Tuning a nanobody against phosphoribosyl-ATP pyrophosphatase

The target, phosphoribosyl-ATP pyrophosphatase from Planctomycetota: MESDSLEPTSEQSVGTVLGQLEDIISSRKTSDVDQSYTSKLFAGGVAKIGSKVTEEAEELVEAAANESDERVVSEAADLLYHVIVLLAHRDLTLDQVETTLAGRFGVSGLKEKASRK

The starting nanobody: QVQLQESGGGLVQAGDSLRLSCAASGREFWEYDLGWFRQAPGKEREFVAGIDRLVDGTHYADFVKGRFTISRDNVKNTVYLQMNSLKPEDTAVYYCAALSKTFSLDYPENYDYWGQGTQVTVSS

Co-folded model of the target and the binder:
């Protein structure tokens, strides 16, 4: 929403919330299984997490076809949440996803992510 | 299916505190977003507070103004509403509700399961 420029890569306002969400999710990976929904997802492993990814993806598509903009955004947020959980289950990060995507942009016109990590 | 039962209501004086509890039984409690609503006589049921399941984010109606706090305990399958600085305007039947799908927390029509309600009466 804070959009004083159209530079979505590396922008603090766009990427910061997903990073905060990833931090919350990661902290719950080592928590007691009964502490949170996230902890229960990790306890269920790929089968449980994957079923939720599929379910949220289907709900997002249905929302895009038949429901309000607000519902579409809400379902997209839920899908991203479960994708981050699945990545974290495999000890993978959003930074690795972004690095992969940045590599696909090519050289010219690419906004570079400063990543040596 | 989840079944919800509120408790903790009663008659109190303005300025007092009261803690409502909502015990859940049945399906996995942790899979639900949870909300508190209230309904005064002759009025529509209105949103009070909600807590999402993904990050335990809390949401409050504007009239709450920091006086109420929602929390959940997934071990005890219970959601709470701590009500401080109560006013006569807070007099209502309070309902807890559970939402199984991703919807806005503040619309009662989005909620799948409802408790029977507990009366809160605040005298001046």
């Amino acid at each position: 929403m804070e959009s004083d420029s159209l530079e979505p890569t590396s922008e603090q306002s766009v990427g910061t919330v997903l990073g905060q969400l990833e931090d919350i999710i990661s902290s719950r990976k080592t928590s007691d299984v009964d502490q949170s929904y996230t902890s229960k997802l990790f306890a269920g492993g790929v089968a449980k997490i994957g079923s939720k990814v599929t379910e949220e993806a289907e709900e997002l598509v249905e929302a895009a076809a038949n429901e309000s903009d607000e519902r579409v955004v809400s379902e997209a947020a839920d899908l991203l949440y479960h994708v981050i959980v699945l990545l974290a289950h495999r000890d993978l990060t959003l930074d690795q996803v972004e690095t992969t995507l940045a590599g696909r942009f090519g050289v010219s016109g690419l906004k570079e992510k400063a990543s040596r990590k | 299916q989840v079944q919800l039962q509120e408790s903790g209501g009663g008659l109190v004086q303005a300025g007092d505190s009261l803690r409502l509890s909502c015990a859940a039984s049945g399906r996995e409690f942790w899979e639900y977003d949870l909300g508190w609503f209230r309904q005064a006589p002759g009025k529509e049921r209105e949103f009070v507070a909600g807590i999402d399941r993904l990050v335990d984010g809390t949401h409050y109606a504007d009239f709450v103004k920091g006086r109420f706090t929602i929390s959940r305990d997934n071990v005890k399958n219970t959601v709470y509403l701590q009500m401080n600085s109560l006013k006569p305007e807070d007099t209502a039947v309070y309902y807890c509700a559970a939402l199984s799908k991703t919807f806005s927390l503040d619309y009662p029509e989005n909620y799948d399961y409802w408790g029977q309600g507990t009366q809160v009466t605040v005298s001046s």

The site is mostly helical, offering aromatic Tyr37 and Tyr81, nonpolar Ile24, and charged Arg28, Arg71 and Asp78. Numbering runs sequentially along each chain, without an antibody scheme. All structures and binding effects here are computed, not measured. Each mutant is made from, and compared with, the best design so far, the incumbent.

Q: Take Leu54→His and Gly57→Arg in CDR2, with Pro108→Glu in CDR3. Leu54 rests against target Tyr37 and Tyr81 and has a backbone hydrogen bond to target Arg28; the others lack stable contacts. Improvement or regression?

A: A predicted regression. His54 keeps those contacts, Arg57 grazes target Leu6, and Glu108 finds no partner. Histidine may be too polar here, though it is not tested alone.

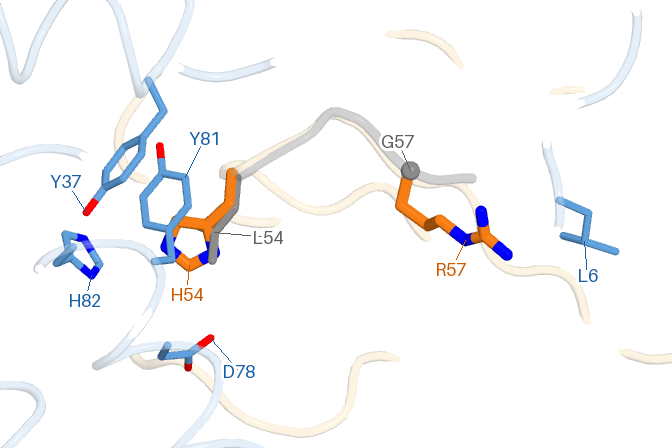
Leu54→His and Gly57→Arg, old side chains gray and new orange, with target Leu6, Tyr37 and Tyr81 in blue. Each close-up shows one of several predicted models, with close polar atoms joined by dashes; some don't hold up in repeat predictions, and the text doesn't count them.

Q: Evaluate Trp30→Asp, Leu54→Asp and Phe103→Tyr. Trp30 in CDR1 lies against target Tyr37 and Lys40, Leu54 against both target tyrosines, and Phe103 in CDR3 against target Arg71. Better binder, worse, or equivalent?

A: Far worse, by prediction. No reliable binding arrangement emerges. Small, charged aspartates probably cannot replace the nonpolar surface covering the tyrosines.

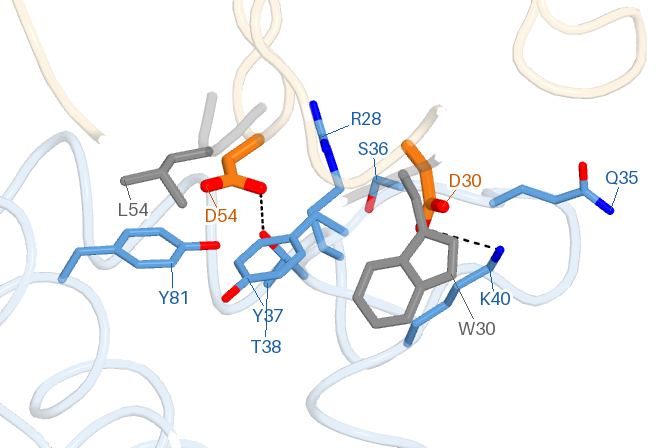
Leu54→Asp and Trp30→Asp, with target Tyr37, Lys40 and Tyr81.

Q: Leu54 meets the target tyrosines, Asp56 forms a salt bridge with target Arg28, and Phe103 meets target Arg71. After Leu54→His, Asp56→Ile and Phe103→Leu, does binding go down?

A: Yes, predicted binding falls sharply. The nanobody's placement becomes uncertain, so contacts cannot show which change matters most.

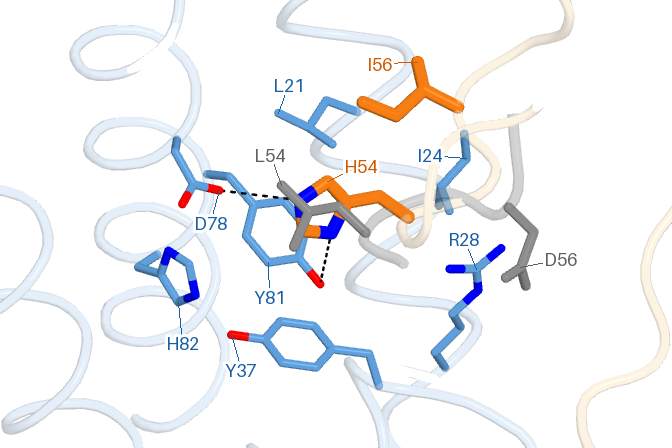
Leu54→His and Asp56→Ile, with target Arg28, Tyr37 and Tyr81.

Q: In CDR2, Arg53 brushes target Tyr37, Glu56 and Asp78, Leu54 covers the tyrosines, and Asp56 pairs with target Arg28. Are Arg53→Thr, Leu54→Glu and Asp56→Leu together an improvement or a regression?

A: A large computed regression, leaving no trustworthy complex. Removing a positive charge and adding a negative one near target Asp78 may create repulsion.

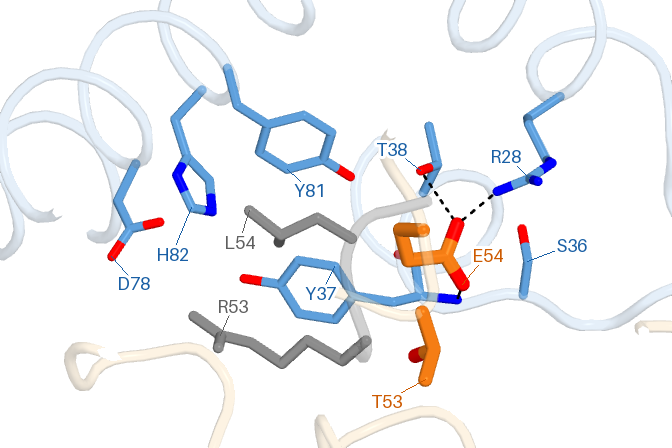
Leu54→Glu and Arg53→Thr, with target Tyr37, Asp78 and Tyr81.

Q: Evaluate Asp56→Glu alone, which lengthens the side chain paired with target Arg28. Better, worse, or equivalent?

A: About equivalent as modelled, so the incumbent stays. Glu56 only skims target Arg28 and Ser36, while binder Ser104 gains a hydrogen bond to target Glu70. Perhaps the salt bridge matters little, or the new bond compensates.

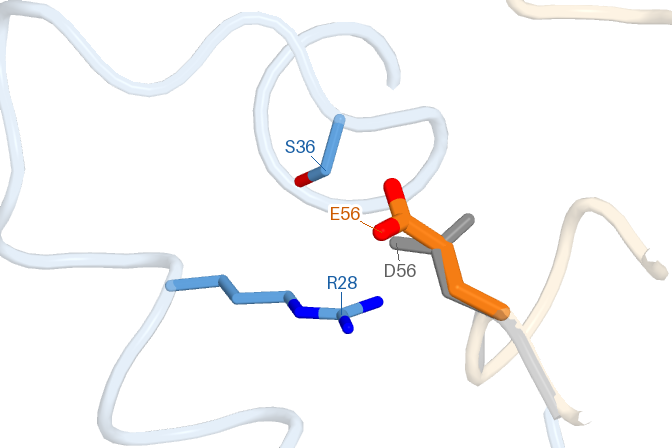
Asp56→Glu, with target Arg28 and Ser36.

Q: Binder Glu28 in CDR1 and Tyr107 in CDR3 have no regular partners, while Leu54 sits on the target tyrosines. After Glu28→Asp, Leu54→Phe and Tyr107→Arg, does binding go down?

A: No, it is predicted to rise, and all three changes carry forward. Phe54 keeps leucine's contacts and adds target Asp78 and His82. Asp28 stays free, Arg107 grazes target Glu70, and binder Ser104 hydrogen-bonds to that glutamate. The broad ring plausibly fills this aromatic patch better, although this mutant cannot separate the contributions.

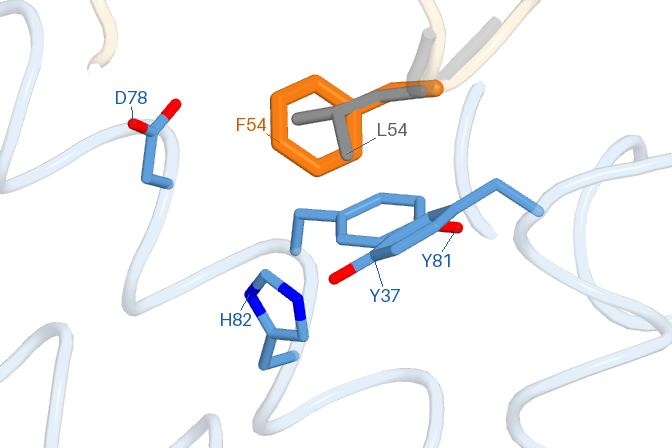
Leu54→Phe, with target Tyr37, Asp78, Tyr81 and His82.

Q: Glu31 in CDR1 touches target Tyr37 and pairs with target Lys48. Val55 in CDR2 contacts target Ile24, with a backbone hydrogen bond to target Arg28. Is Glu31→Tyr with Val55→Gln an improvement or a regression?

A: A severe predicted regression, with no dependable placement. Losing a salt bridge and setting a polar amide against nonpolar surface could both contribute.

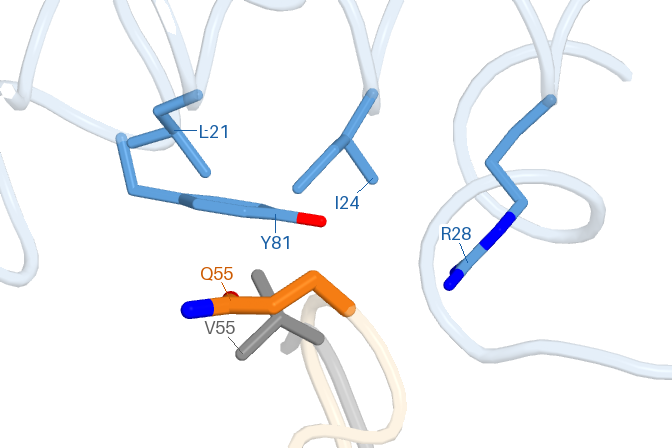
Val55→Gln, with target Leu21, Ile24 and Arg28.

Q: Evaluate Asn110→Met, at a CDR3 position with no lasting target contact. Better, worse, or equivalent?

A: A better binder by prediction, and the new incumbent. Met110 makes no lasting contact either, so the contacts leave this gain unexplained.

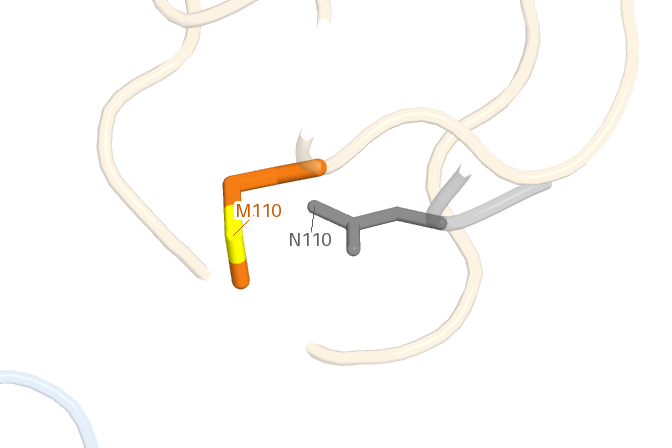
Asn110→Met, with no target residue near enough to draw.

Q: In CDR2, Asp52 has no stable partner and Val55 lies against target Ile24. After Asp52→Glu and Val55→Ile, does binding go down?

A: No, computed binding goes up, and both changes are kept. Ile55 retains valine's contacts with target Leu6, Ile24 and Arg28 and also reaches target Leu21. Glu52 remains unengaged, and binder Asp56 loses its salt bridge. Isoleucine's extra carbon probably fills the hydrophobic patch more fully.

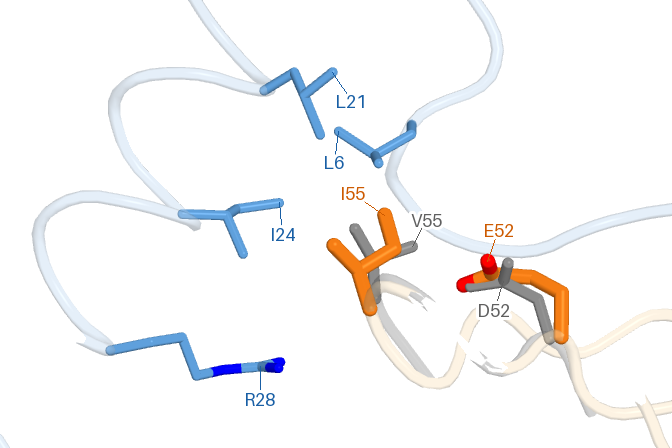
Val55→Ile and Asp52→Glu, with target Leu6, Leu21 and Ile24.

Q: In this incumbent, Arg107 has no persistent hold on the target. Is Arg107→Ala an improvement or a regression?

A: Neither; predicted binding is roughly on par, and Arg107 stays. Alanine also finds no partner, suggesting that the arginine contributes little.

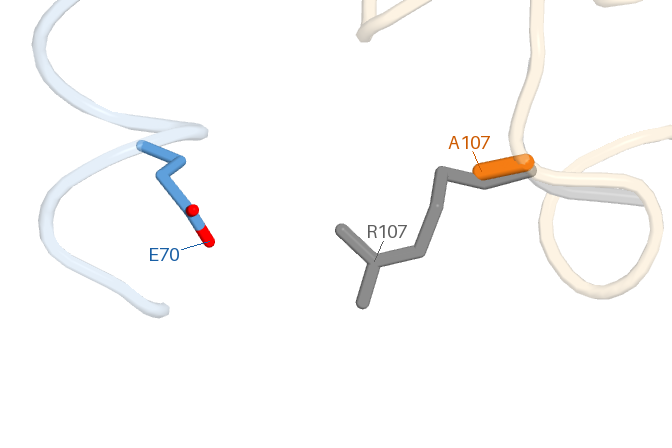
Arg107→Ala, with target Glu70.

Q: Evaluate Phe54→Arg with His59→Glu. Phe54 nestles among target Tyr37, Asp78, Tyr81 and His82, and His59 brushes target Ser3. Better, worse, or equivalent?

A: Worse, as modelled. Arg54 forms a salt bridge with target Asp78 but loses target His82, Glu59 has no stable contact, and binder Asp56 regains its bridge. Added charge pairs apparently do not make up for the ring's fit, though Glu59 may share the blame.

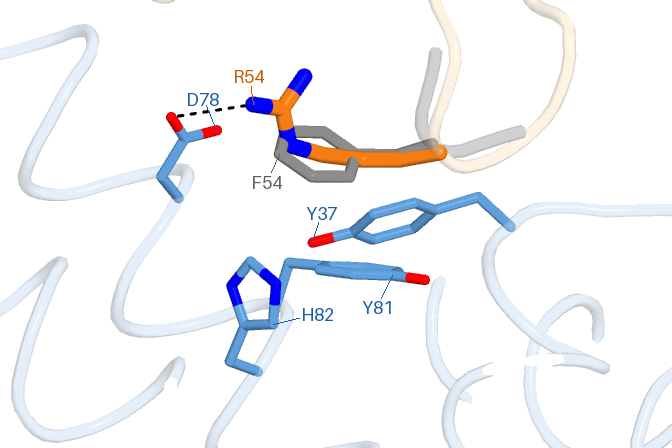
Phe54→Arg, with target Tyr37, Asp78, Tyr81 and His82.

Q: Thr58 skims target Ser3 and Asp4. In CDR3, Thr102 hydrogen-bonds to target Asp78 and has a backbone bond to target Arg71, while Asp106 is unengaged. After Thr58→Val, Thr102→Ile and Asp106→Asn, does binding go down?

A: Yes, steeply in the prediction. Ile102 keeps the backbone bond and touches target Ser74 and Asp78, but has no hydroxyl to offer the carboxylate, a likely cost. Val58 and Asn106 lack partners. Binder Ile55 also loses target Leu21, and binder Lys101 its salt bridge to target Glu67.

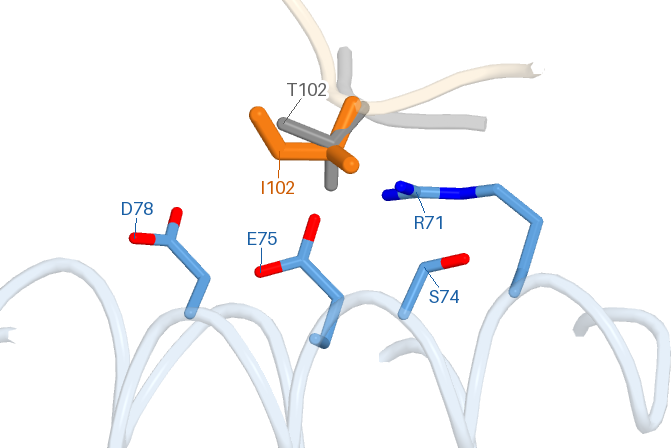
Thr102→Ile, with target Arg71, Ser74 and Asp78.

Q: Again Thr58 lightly touches the target's N-terminal stretch, and Asp106 is free. Is Thr58→Ile with Asp106→Tyr an improvement or a regression?

A: A predicted regression. Neither new residue engages the target; binder Asp56 regains its bridge, while Ile55 loses target Leu21. Both mutants replacing Thr58 lose that contact, so threonine may help position CDR2.

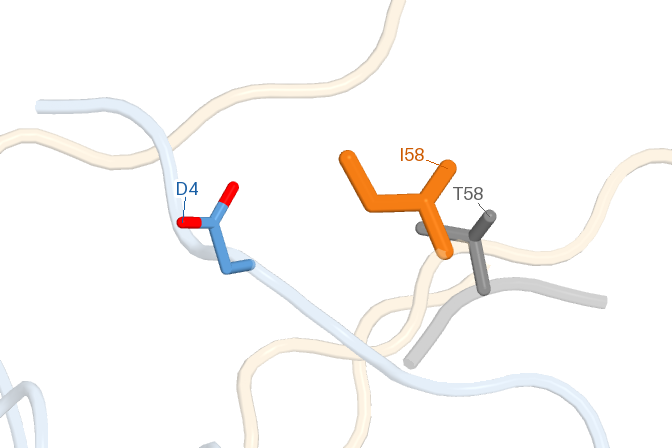
Thr58→Ile, with target Asp4.

Q: Evaluate Phe54→Leu with Phe103→Leu. One ring occupies the target's aromatic patch, and the other leans on target Glu70 and Arg71. Better, worse, or equivalent?

A: Much worse, as computed. Leu54 gives up target Asp78 and His82, and Leu103 gives up target Arg71. Despite new backbone bonds and a restored Asp56 bridge, the binder loses Lys101's salt bridge, Thr102's bond to target Asp78 and Ile55's contact with target Leu21. Smaller side chains may let the loops shift.

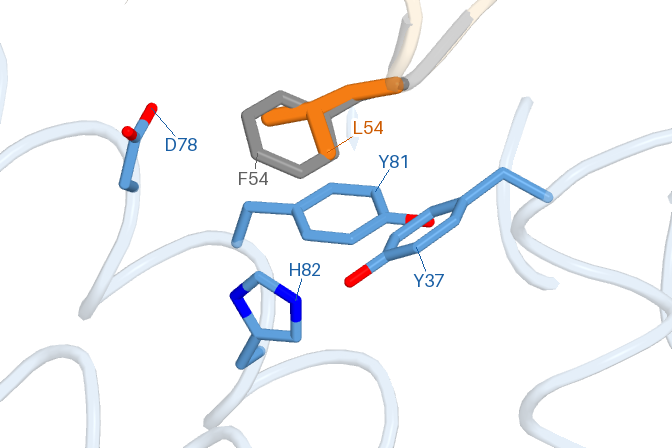
Phe54→Leu in the double mutant, with target Tyr37, Asp78, Tyr81 and His82.

Q: After Phe54→Leu alone, replacing just the ring in the aromatic patch, does binding go down?

A: Yes, predicted binding drops greatly. Leu54 still touches target Tyr37, Asp78 and Tyr81, but not His82. Backbone bonds are gained and binder Asp56 pairs again, yet Lys101 loses target Glu67 and Thr102 loses target Asp78. This isolates the value of Phe54, which seems also to keep CDR3 seated.

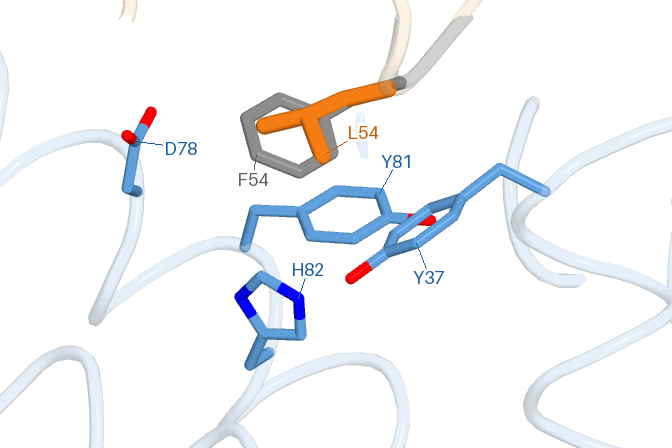
Phe54→Leu alone, with target Tyr37, Asp78, Tyr81 and His82.

The best design carries Glu28→Asp, Asp52→Glu, Leu54→Phe, Val55→Ile, Tyr107→Arg and Asn110→Met. Its interface is modelled with confidence, and it is predicted to bind far better than the start.

Its sequence: QVQLQESGGGLVQAGDSLRLSCAASGRDFWEYDLGWFRQAPGKEREFVAGIERFIDGTHYADFVKGRFTISRDNVKNTVYLQMNSLKPEDTAVYYCAALSKTFSLDRPEMYDYWGQGTQVTVSS

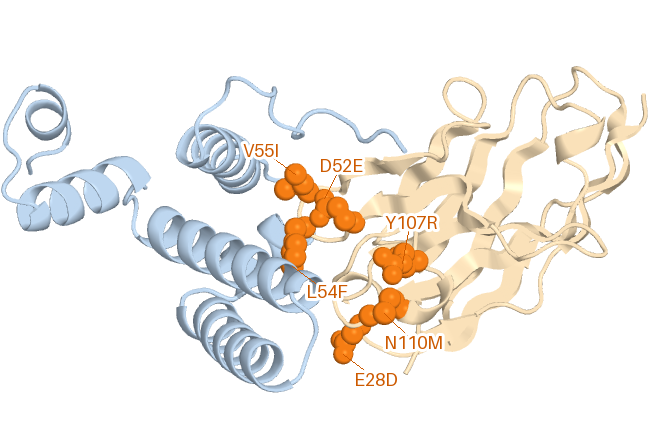
The final complex, target pale blue and binder pale orange, with side chains that differ from the start as orange spheres.

So what does this target want? Most clearly, the predictions favor phenylalanine at binder position 54, against target Tyr37, Asp78, Tyr81 and His82. They also favor Met110, for no visible reason.

Combined changes give less direct support to the rest: hydrophobic Ile55 on target Leu6, Leu21 and Ile24, the Thr102 hydroxyl on target Asp78, aromatic Trp30 on target Tyr37 and Lys40, and aromatic Phe103 on target Glu70 and Arg71. Binder Glu31 and Lys101 supply opposite charges to target Lys52 and Glu67, whereas the binder's Asp56 salt bridge and Arg107 appear dispensable.

The predictions favor avoiding smaller or charged residues at 54, a polar one at 55, and nonpolar replacements for Thr58 and Thr102. Here, an extra salt bridge seems a poor trade for close packing.